# Fitting a nanobody to a gp18 domain-containing protein

The starting design is a 118-residue nanobody that lays all three CDR loops across the strands and loops of its target, a cyanophage baseplate Pam3 plug gp18 domain-containing protein from Leptotrichiaceae.

Target sequence: MRINLDKSLIPLKFTLRVLDENFQLHFKEHKMLINDDELNPIFKSRLYLDIYNEDNKLILKNEKLVYGVPVGLYLSRDKNNNTSTDFPNAYIFPFSNDGIEKEVNFDNLNNTVFIEFIERE

Starting nanobody: QVQLVESGGGLVQPGGSLRLSCVDSRSTFDFILMNWYRQAPGKERELVAALALGGFTSYADSVKGRFTISRDNAKNTVYLQMRDLKPEDTAVYYCNLLLASSLRRTPWGQGTQVTVSS

Structure prediction before any mutation:
């Protein structure tokens, strides 16, 4: 299932319902300088995600969106996710219609890369 | 439908090693996420290891440093290398994929039994 974002509104809040729980997803863009040429700086857009539960508790902070990688993968889900109220019971990840790996950035979002979510069971 | 077959389990003493295999007999092995789960009798199935695109991995705290998930694209096989096995690792182990083509998880297979006993 695809999260339908209006990227022109980033940084934006999006409410995602997973089973019987509501989560707030805060999508953010950060630009990072990738060269050392002060006269011709080149910036790389990166997308990040915060997740809040129904009680407005921050449960995932500043997670980088990486193609095909579910958010929270590095935290080990059994370490901090022993109940569905602590984390969404879903995989949330950027992906493309053609299945070919792409950078996840502002320009690609909603063009070739989309935020998908799949309920975990 | 994709059907996964787990193998490589067995009886092993504490401190021993096993390598589990997860094979799809079909020719295409295109996934977003591959997981190893385990389930002891009377307990819920728990995530043990995950491998995402780009080589990113995650492990349950109980197995970090002892278990390694990997893939062999030429053989369409996913491995779980288990070292320093402990009695609490005793369970039926299952693999499961999130397929890139359908964005669906594979059905659960029969699993492979791992028994760690002195």
């Amino acid at each position: 299932m695809r999260i339908n974002l209006d990227k022109s509104l980033i940084p934006l809040k999006f409410t995602l319902r997973v089973l019987d729980e509501n989560f707030q997803l805060h999508f953010k863009e950060h630009k990072m300088l990738i060269n050392d040429d002060e006269l011709n700086p080149i910036f790389k857009s990166r997308l990040y995600l915060d997740i809040y539960n129904e009680d407005n508790k921050l449960i995932l902070k500043n997670e980088k969106l990486v193609y095909g990688v579910p958010v929270g993968l590095y935290l080990s889900r059994d370490k901090n996710n022993n109940t569905s109220t602590d984390f969404p019971n879903a995989y949330i990840f950027p992906f493309s219609n053609d299945g070919i790996e792409k950078e996840v950035n502002f320009d690609n979002l909603n063009n070739t890369v989309f935020i998908e979510f799949i309920e975990r069971e | 439908q994709v059907q996964l077959v787990e193998s490589g389990g067995g009886l092993v003493q504490p401190g021993g090693s096993l390598r589990l295999s997860c094979v799809d007999s079909r020719s295409t092995f295109d996934f977003i996420l591959m997981n190893w789960y385990r389930q002891a009798p009377g307990k819920e199935r728990e995530l043990v290891a995950a491998l995402a695109l780009g080589g990113f991995t995650s492990y349950a705290d109980s197995v970090k440093g002892r278990f390694t998930i990997s893939r062999d694209n030429a053989k369409n096989t996913v491995y779980l290398q288990m070292r320093d096995l402990k009695p609490e690792d005793t369970a039926v182990y299952y693999c499961n994929l999130l397929l890139a083509s359908s964005l669906r998880r594979t059905p659960w297979g029969q699993g492979t039994q791992v028994t760690v006993s002195s």

In CDR1, Ile32 and Leu33 cover a target patch that includes Tyr91, Phe93 and Phe95. CDR2 lies along the target's Val66 to Tyr74 stretch, while CDR3 reaches from the aromatic patch to the target's C-terminal tail. Numbering is sequential along each chain, and every swap is in the nanobody. All structures and binding effects here are computed, not measured.

## 1. Ala100Leu and Arg105His

In CDR3, Ala100 grazes target Phe95, while Arg105 lies against target Arg120 and Glu121 and hydrogen-bonds to Glu119's backbone. Is predicted binding tighter or looser after these swaps?

Looser. No reliable pose emerges, so contacts cannot explain the loss.

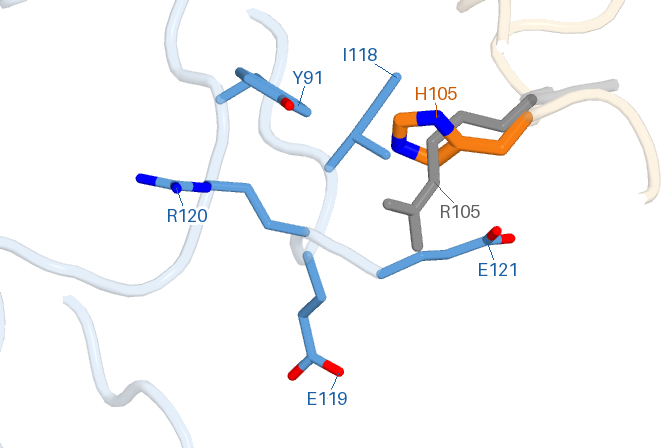
Arg105His, with the old side chain gray, the new one orange, and target residues, including Arg120 and Glu121, blue. The close-ups each come from a single predicted structure, whose polar contacts are dashed; only those that persist from model to model count as bonds in the text.

## 2. Leu33Trp and Leu98Ile

Leu33 rests on target Pro70 and Tyr91, and CDR3's Leu98 on target Phe93 and Ile118. Would you expect this variant to hold the target more firmly than the running best?

No, less firmly, by prediction, and its placement is uncertain. Both swaps stay hydrophobic, so shape may be the problem.

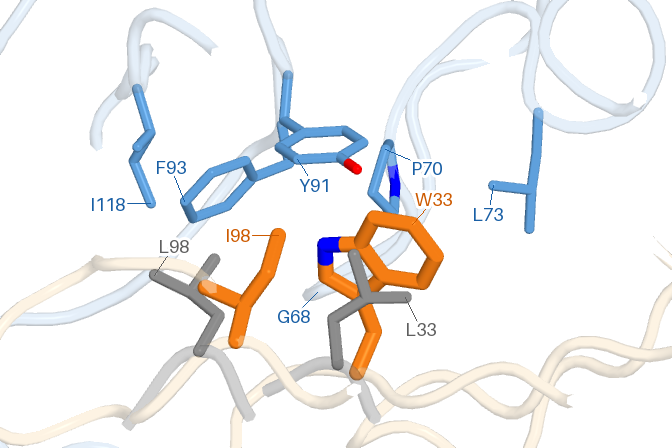
Leu33Trp and Leu98Ile beside target Pro70, Tyr91, Phe93 and Ile118.

## 3. Leu98Gln and Arg105Leu

Leu98 covers target Phe93 and Ile118, and Arg105 holds the target's tail. What do these swaps do to affinity?

They lower predicted affinity, leaving no dependable pose. Polar glutamine may suit that oily patch poorly, though either swap could be responsible.

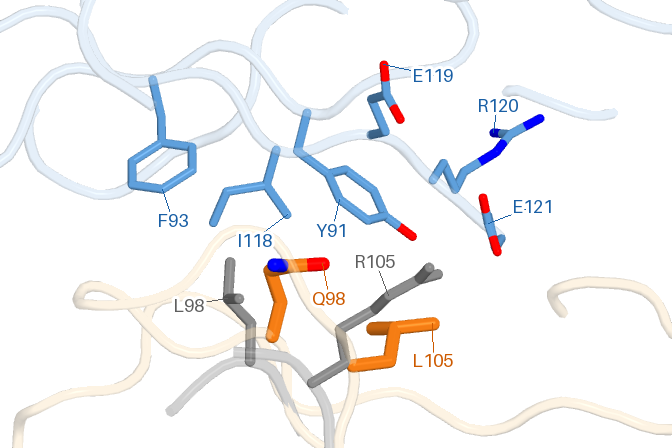
Arg105Leu and Leu98Gln, laid onto the earlier design's pose, near target Phe93, Ile118 and Glu121.

## 4. Ala52Phe and Leu103Lys

CDR2's Ala52 touches target Val69, and CDR3's Leu103 meets target Phe93, Phe95 and Glu116. Is this variant a weaker or stronger partner?

Weaker, the prediction suggests, with its position unresolved. Phenylalanine might crowd the target loop, or lysine might bury a charge against aromatic rings.

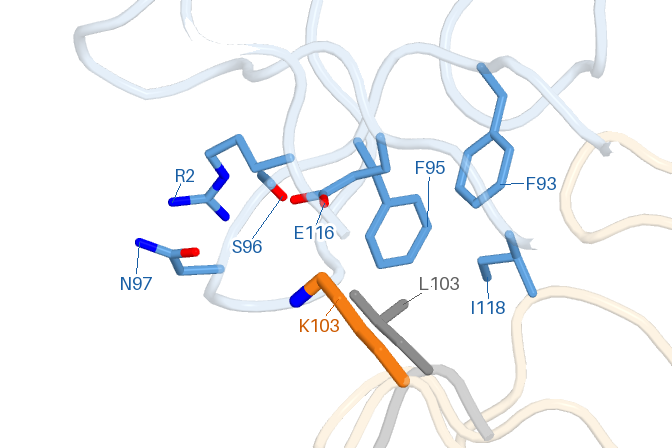
Leu103Lys beside target Phe93, Phe95 and Glu116.

## 5. Leu33Arg and Ser58Glu

Leu33 contacts target Pro70 and Tyr91, while CDR2's Ser58 hydrogen-bonds to target Leu73's backbone. With only these swaps, would binding remain the same?

No, it is predicted to decrease. There is no trustworthy pose to inspect, but placing charges against largely nonpolar surfaces is plausibly costly.

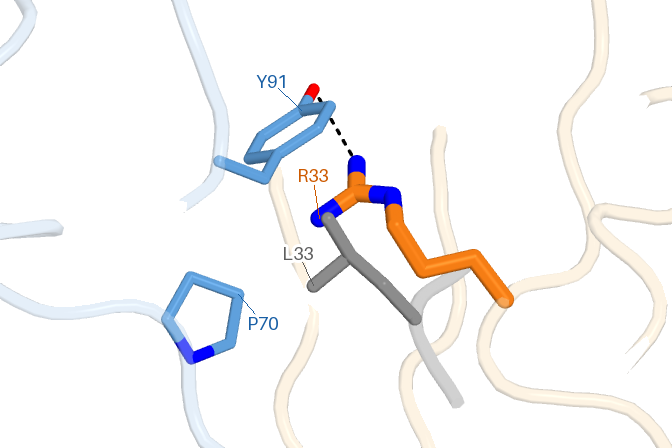
Leu33Arg beside target Pro70 and Tyr91.

## 6. Ile32Ser and Arg105Ala

Ile32 sits against target Gly68, Phe93 and Phe95, and Arg105 against the target's tail. Are these swaps likely to reinforce the interaction?

No, they are expected to undermine it, and no clear pose results. Both shorten a contacting side chain, probably sacrificing packing.

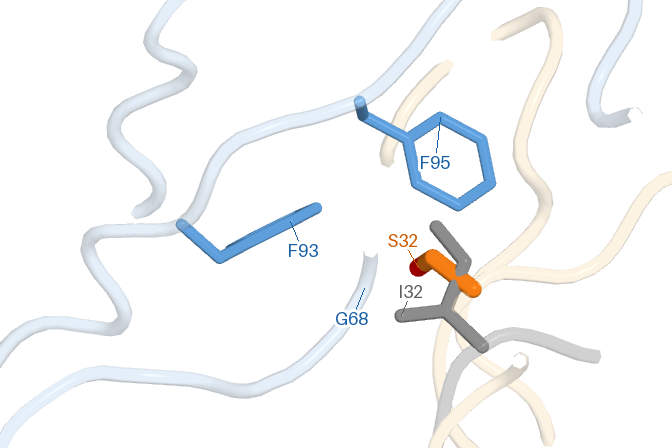
Ile32Ser beside target Gly68, Phe93 and Phe95.

## 7. Ala50Tyr and Leu103Pro

CDR2's Ala50 just brushes target Leu73, while Leu103 leans on target Phe93, Phe95 and Glu116. Tighter or looser binding after these swaps?

Looser, as modelled, with no convincing placement. Tyrosine may be too bulky, or proline may distort CDR3. The starting design remains the running best.

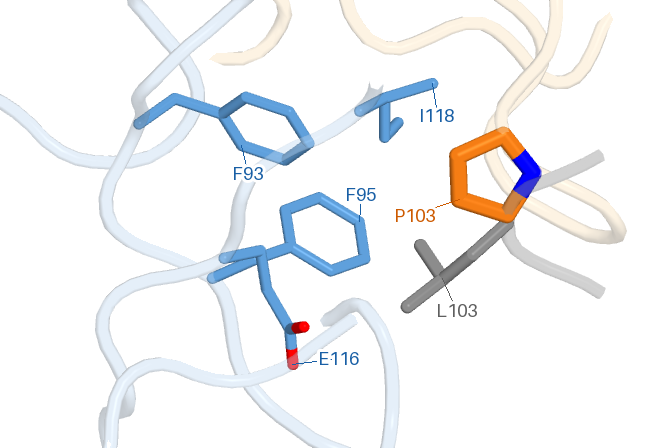
Leu103Pro beside target Phe93, Phe95, Glu116 and Ile118.

## 8. Leu53His and Arg105Phe

CDR2's Leu53 touches target Tyr67 and Gly68, and Arg105 lines target Glu119 to Glu121. Do you think this variant holds the target more firmly?

Yes, it is predicted to, and it becomes the running best. His53 keeps the old contacts and adds a hydrogen bond to target Glu101. Phe105 gives up the backbone bond but settles against target Tyr91, Ile118 and Glu121. The polar pairing, the ring's packing, or both could explain the gain.

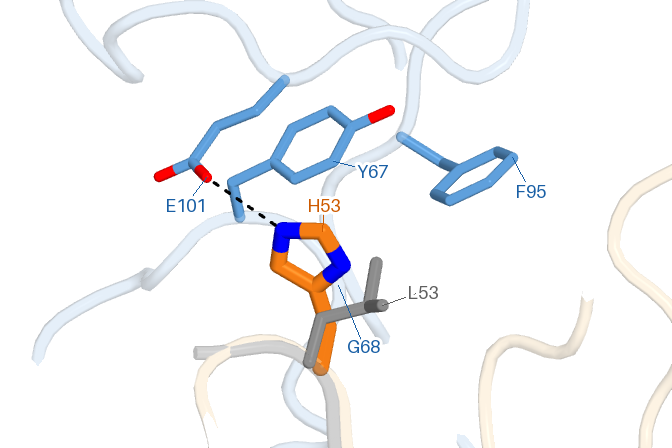
Leu53His beside target Tyr67, Gly68 and Glu101.

## 9. His53Ile and Ser58Asn

His53 engages target Tyr67, Gly68 and Glu101, while Ser58 bonds to target Leu73's backbone. What happens to affinity with these swaps?

Computed affinity falls. Asn58 keeps the backbone bond and adds target Tyr74, but Ile53 retains only target Tyr67. Isoleucine's side chain cannot hydrogen-bond to target Glu101, a likely cost.

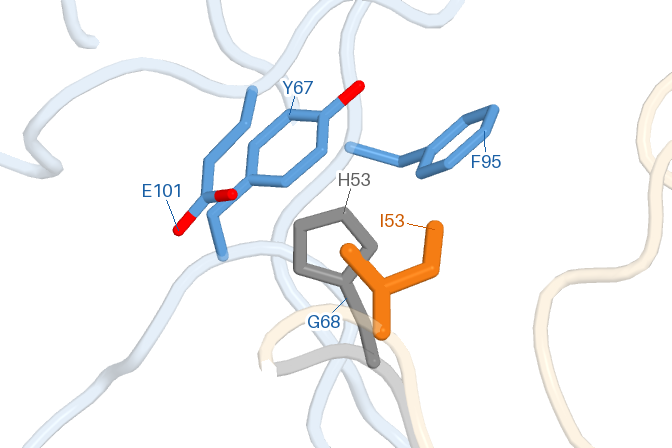
His53Ile beside target Tyr67, Gly68 and Glu101.

## 10. Ile32Val and Phe56Val

Ile32 meets target Gly68, Phe93 and Phe95, and CDR2's Phe56 covers target Val66 and Val69. Does this variant make a weaker or stronger partner?

Stronger, it appears from the prediction, and both swaps carry forward. Val32 keeps target Phe93 and Phe95, and Val56 keeps target Val69. Nanobody Leu47 now reaches target Arg77, while nanobody Ala52 eases off Val69. Smaller side chains may let the loops seat better, though the contacts give no clear explanation.

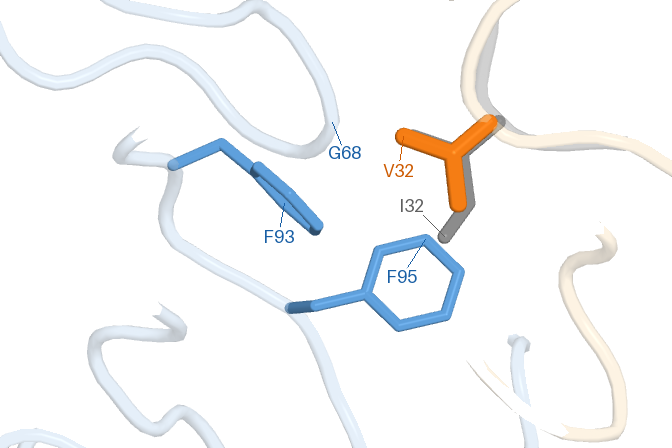
Ile32Val beside target Gly68, Phe93 and Phe95.

## 11. Ser58Ala, Phe105Tyr and Thr106Val

Ser58 bonds to target Leu73's backbone, Phe105 touches target Tyr91, Ile118 and Glu121, and CDR3's Thr106 has no lasting contact. If only these changed, would binding stay the same?

No, it is predicted to increase, making this the running best. Tyr105 lies against target Ile118, Arg120 and Glu121 and hydrogen-bonds to Glu119's backbone. Ala58 loses its bond but still touches target Leu73, joined by nanobody Ala50. Val106 skims target Glu121, which framework Trp108 now contacts. Tyrosine's combination of packing and hydrogen bonding may help, but its contribution is not isolated.

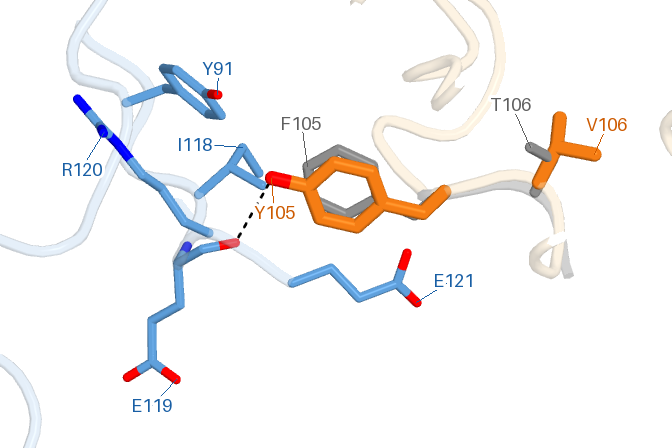
Phe105Tyr and Thr106Val beside target Tyr91 and Ile118 through Glu121.

## 12. Ala58Ser and Tyr105Arg

Ala58 rests on target Leu73, and Tyr105 spans target Ile118 to Glu121. Is restoring the starting residues likely to reinforce the interaction?

No, it is predicted to weaken greatly. Both restored residues bond to the target's backbone, Arg105 forms a salt bridge with target Glu121, and nanobody Tyr37 bonds to target Tyr91. However, Arg105 misses target Ile118. Polar contacts must compete with water, so they may not repay the lost ring packing.

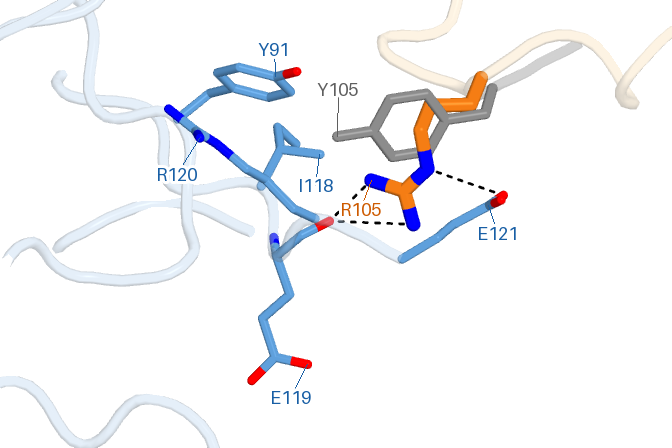
Tyr105Arg beside target Ile118, Glu119, Arg120 and Glu121.

## 13. His53Ile and Tyr105Leu

His53 bonds to target Glu101, and Tyr105 follows the target's tail. Is binding tighter or looser with these swaps?

Predicted binding is looser. Ile53 keeps target Tyr67 and Gly68 but loses Glu101. Leu105 touches only target Tyr91, and nanobody Trp108 leaves target Glu121. Hydrophobicity alone seems insufficient at one or both sites.

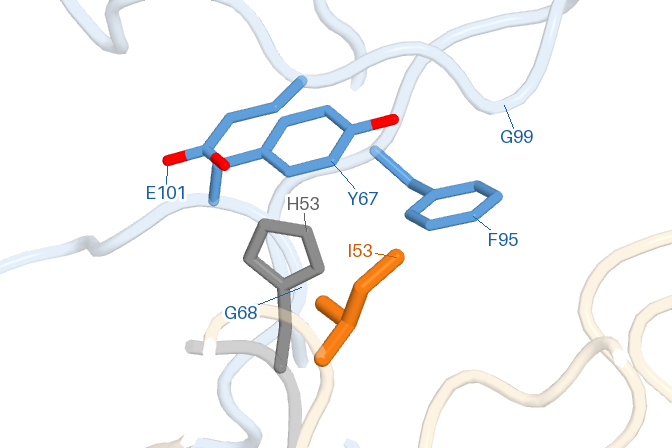
His53Ile near target Tyr67, Gly68, Phe95 and Glu101.

## 14. Ala52Gly and Tyr59Asp

Ala52 lightly brushes target Gly68, Val69, Pro70 and Leu73, while CDR2's Tyr59 makes no consistent contact. Would you expect a firmer hold from this variant?

No, the modelled hold is far less firm. Gly52 grazes only target Leu73, which nanobody Leu33 now touches, and His53 stops packing against target Glu101. These modest changes hardly explain the drop; either swap might destabilize CDR2's shape.

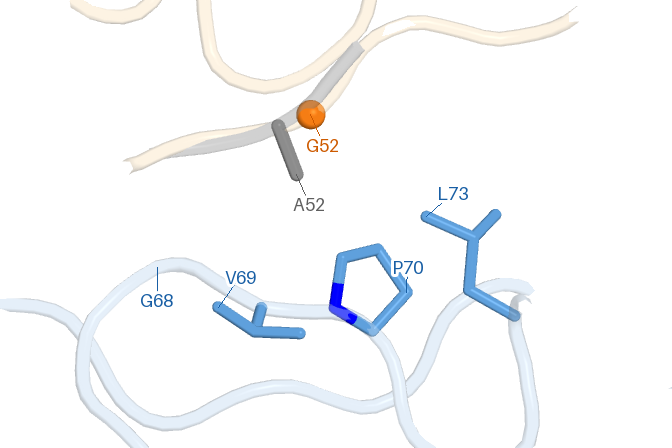
Ala52Gly beside target Gly68, Val69, Pro70 and Leu73.

## 15. Asn96Gln and Leu98Lys

In CDR3, Asn96 hydrogen-bonds to target Glu121, and Leu98 covers target Phe93 and Ile118. What do these swaps do to affinity?

They leave predicted affinity about unchanged, and the running best stands. The nanobody adopts a different pose, where Gln96 has no stable contact and Lys98 forms a salt bridge with target Glu101. That says little about whether lysine suits the original site.

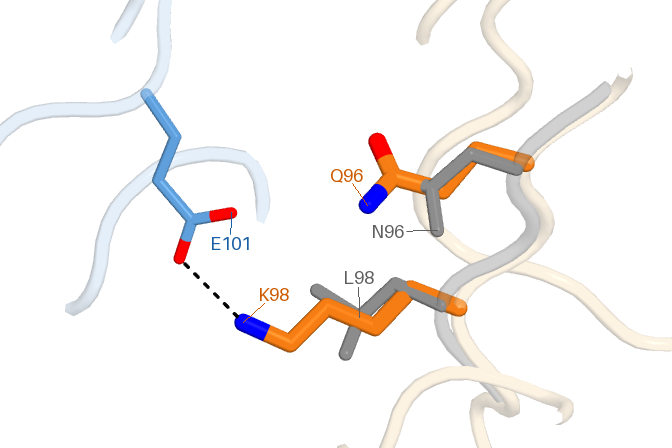
Leu98Lys and Asn96Gln with target Glu101, the old binder laid onto the new pose.

## 16. Leu33Ile, Asn35His and Leu103Tyr

Leu33 touches target Pro70 and Tyr91, CDR1's Asn35 bonds to that tyrosine, and Leu103 meets target Phe93, Phe95, Glu116 and Ile118. Is this variant a weaker or stronger partner?

Much weaker, by prediction. The pose shifts: His35 keeps the bond, but Ile33 loses target Pro70 and Tyr103 loses target Phe95. Nanobody Ala50 and Trp108 also lose their packing. The altered shapes may unseat the wider interface.

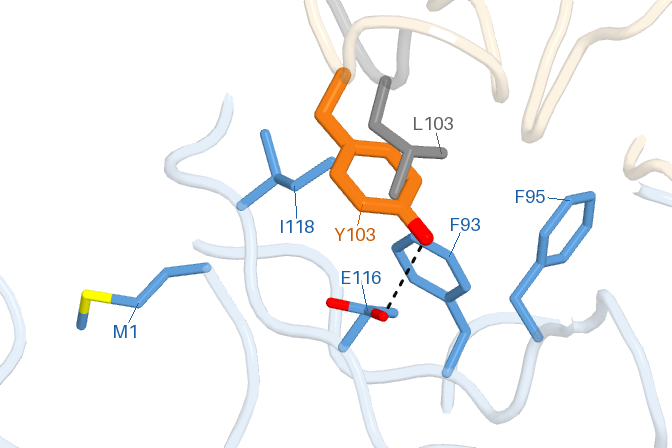
Leu103Tyr beside target Phe93, Phe95, Glu116 and Ile118.

## What this target wants

The overall best is variant 11, which differs from the start by Ile32Val, Leu53His, Phe56Val, Ser58Ala, Arg105Tyr and Thr106Val. Its predicted binding is far better than the starting design's, with moderate confidence in the modelled interface.

Final nanobody: QVQLVESGGGLVQPGGSLRLSCVDSRSTFDFVLMNWYRQAPGKERELVAALAHGGVTAYADSVKGRFTISRDNAKNTVYLQMRDLKPEDTAVYYCNLLLASSLRYVPWGQGTQVTVSS

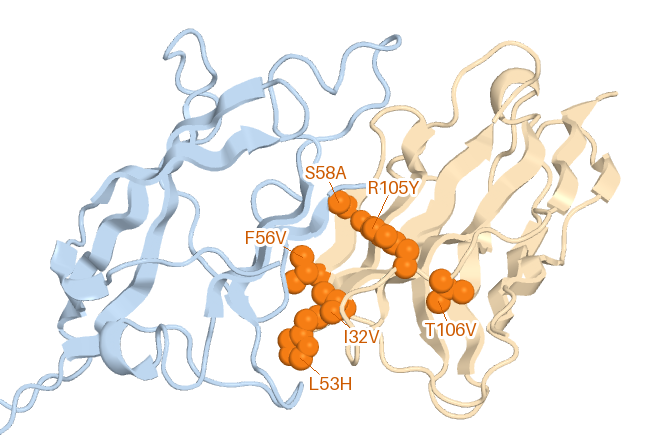
The whole final complex, with the target pale blue, the nanobody pale orange, and side chains that differ from the start as orange spheres.

The predictions favor aliphatic side chains at nanobody positions 32, 33, 98 and 103, covering target Tyr91, Phe93, Phe95 and Ile118. They favor small residues at 50, 56 and 58 against target Val69 and Leu73. Around this core, they prefer rings that both pack and hydrogen-bond: His53 at target Glu101, and Tyr105 along the target's tail. Nanobody Asn35 and Asn96 add bonds to target Tyr91 and Glu121, respectively.

Because swaps come in groups, individual preferences remain inferences. With that caution, the predictions favor keeping extra bulk and charge out of the core in this pose, preserving nanobody Ala52 and Tyr59, and not trading the ring at 105 for leucine or for arginine's salt bridge.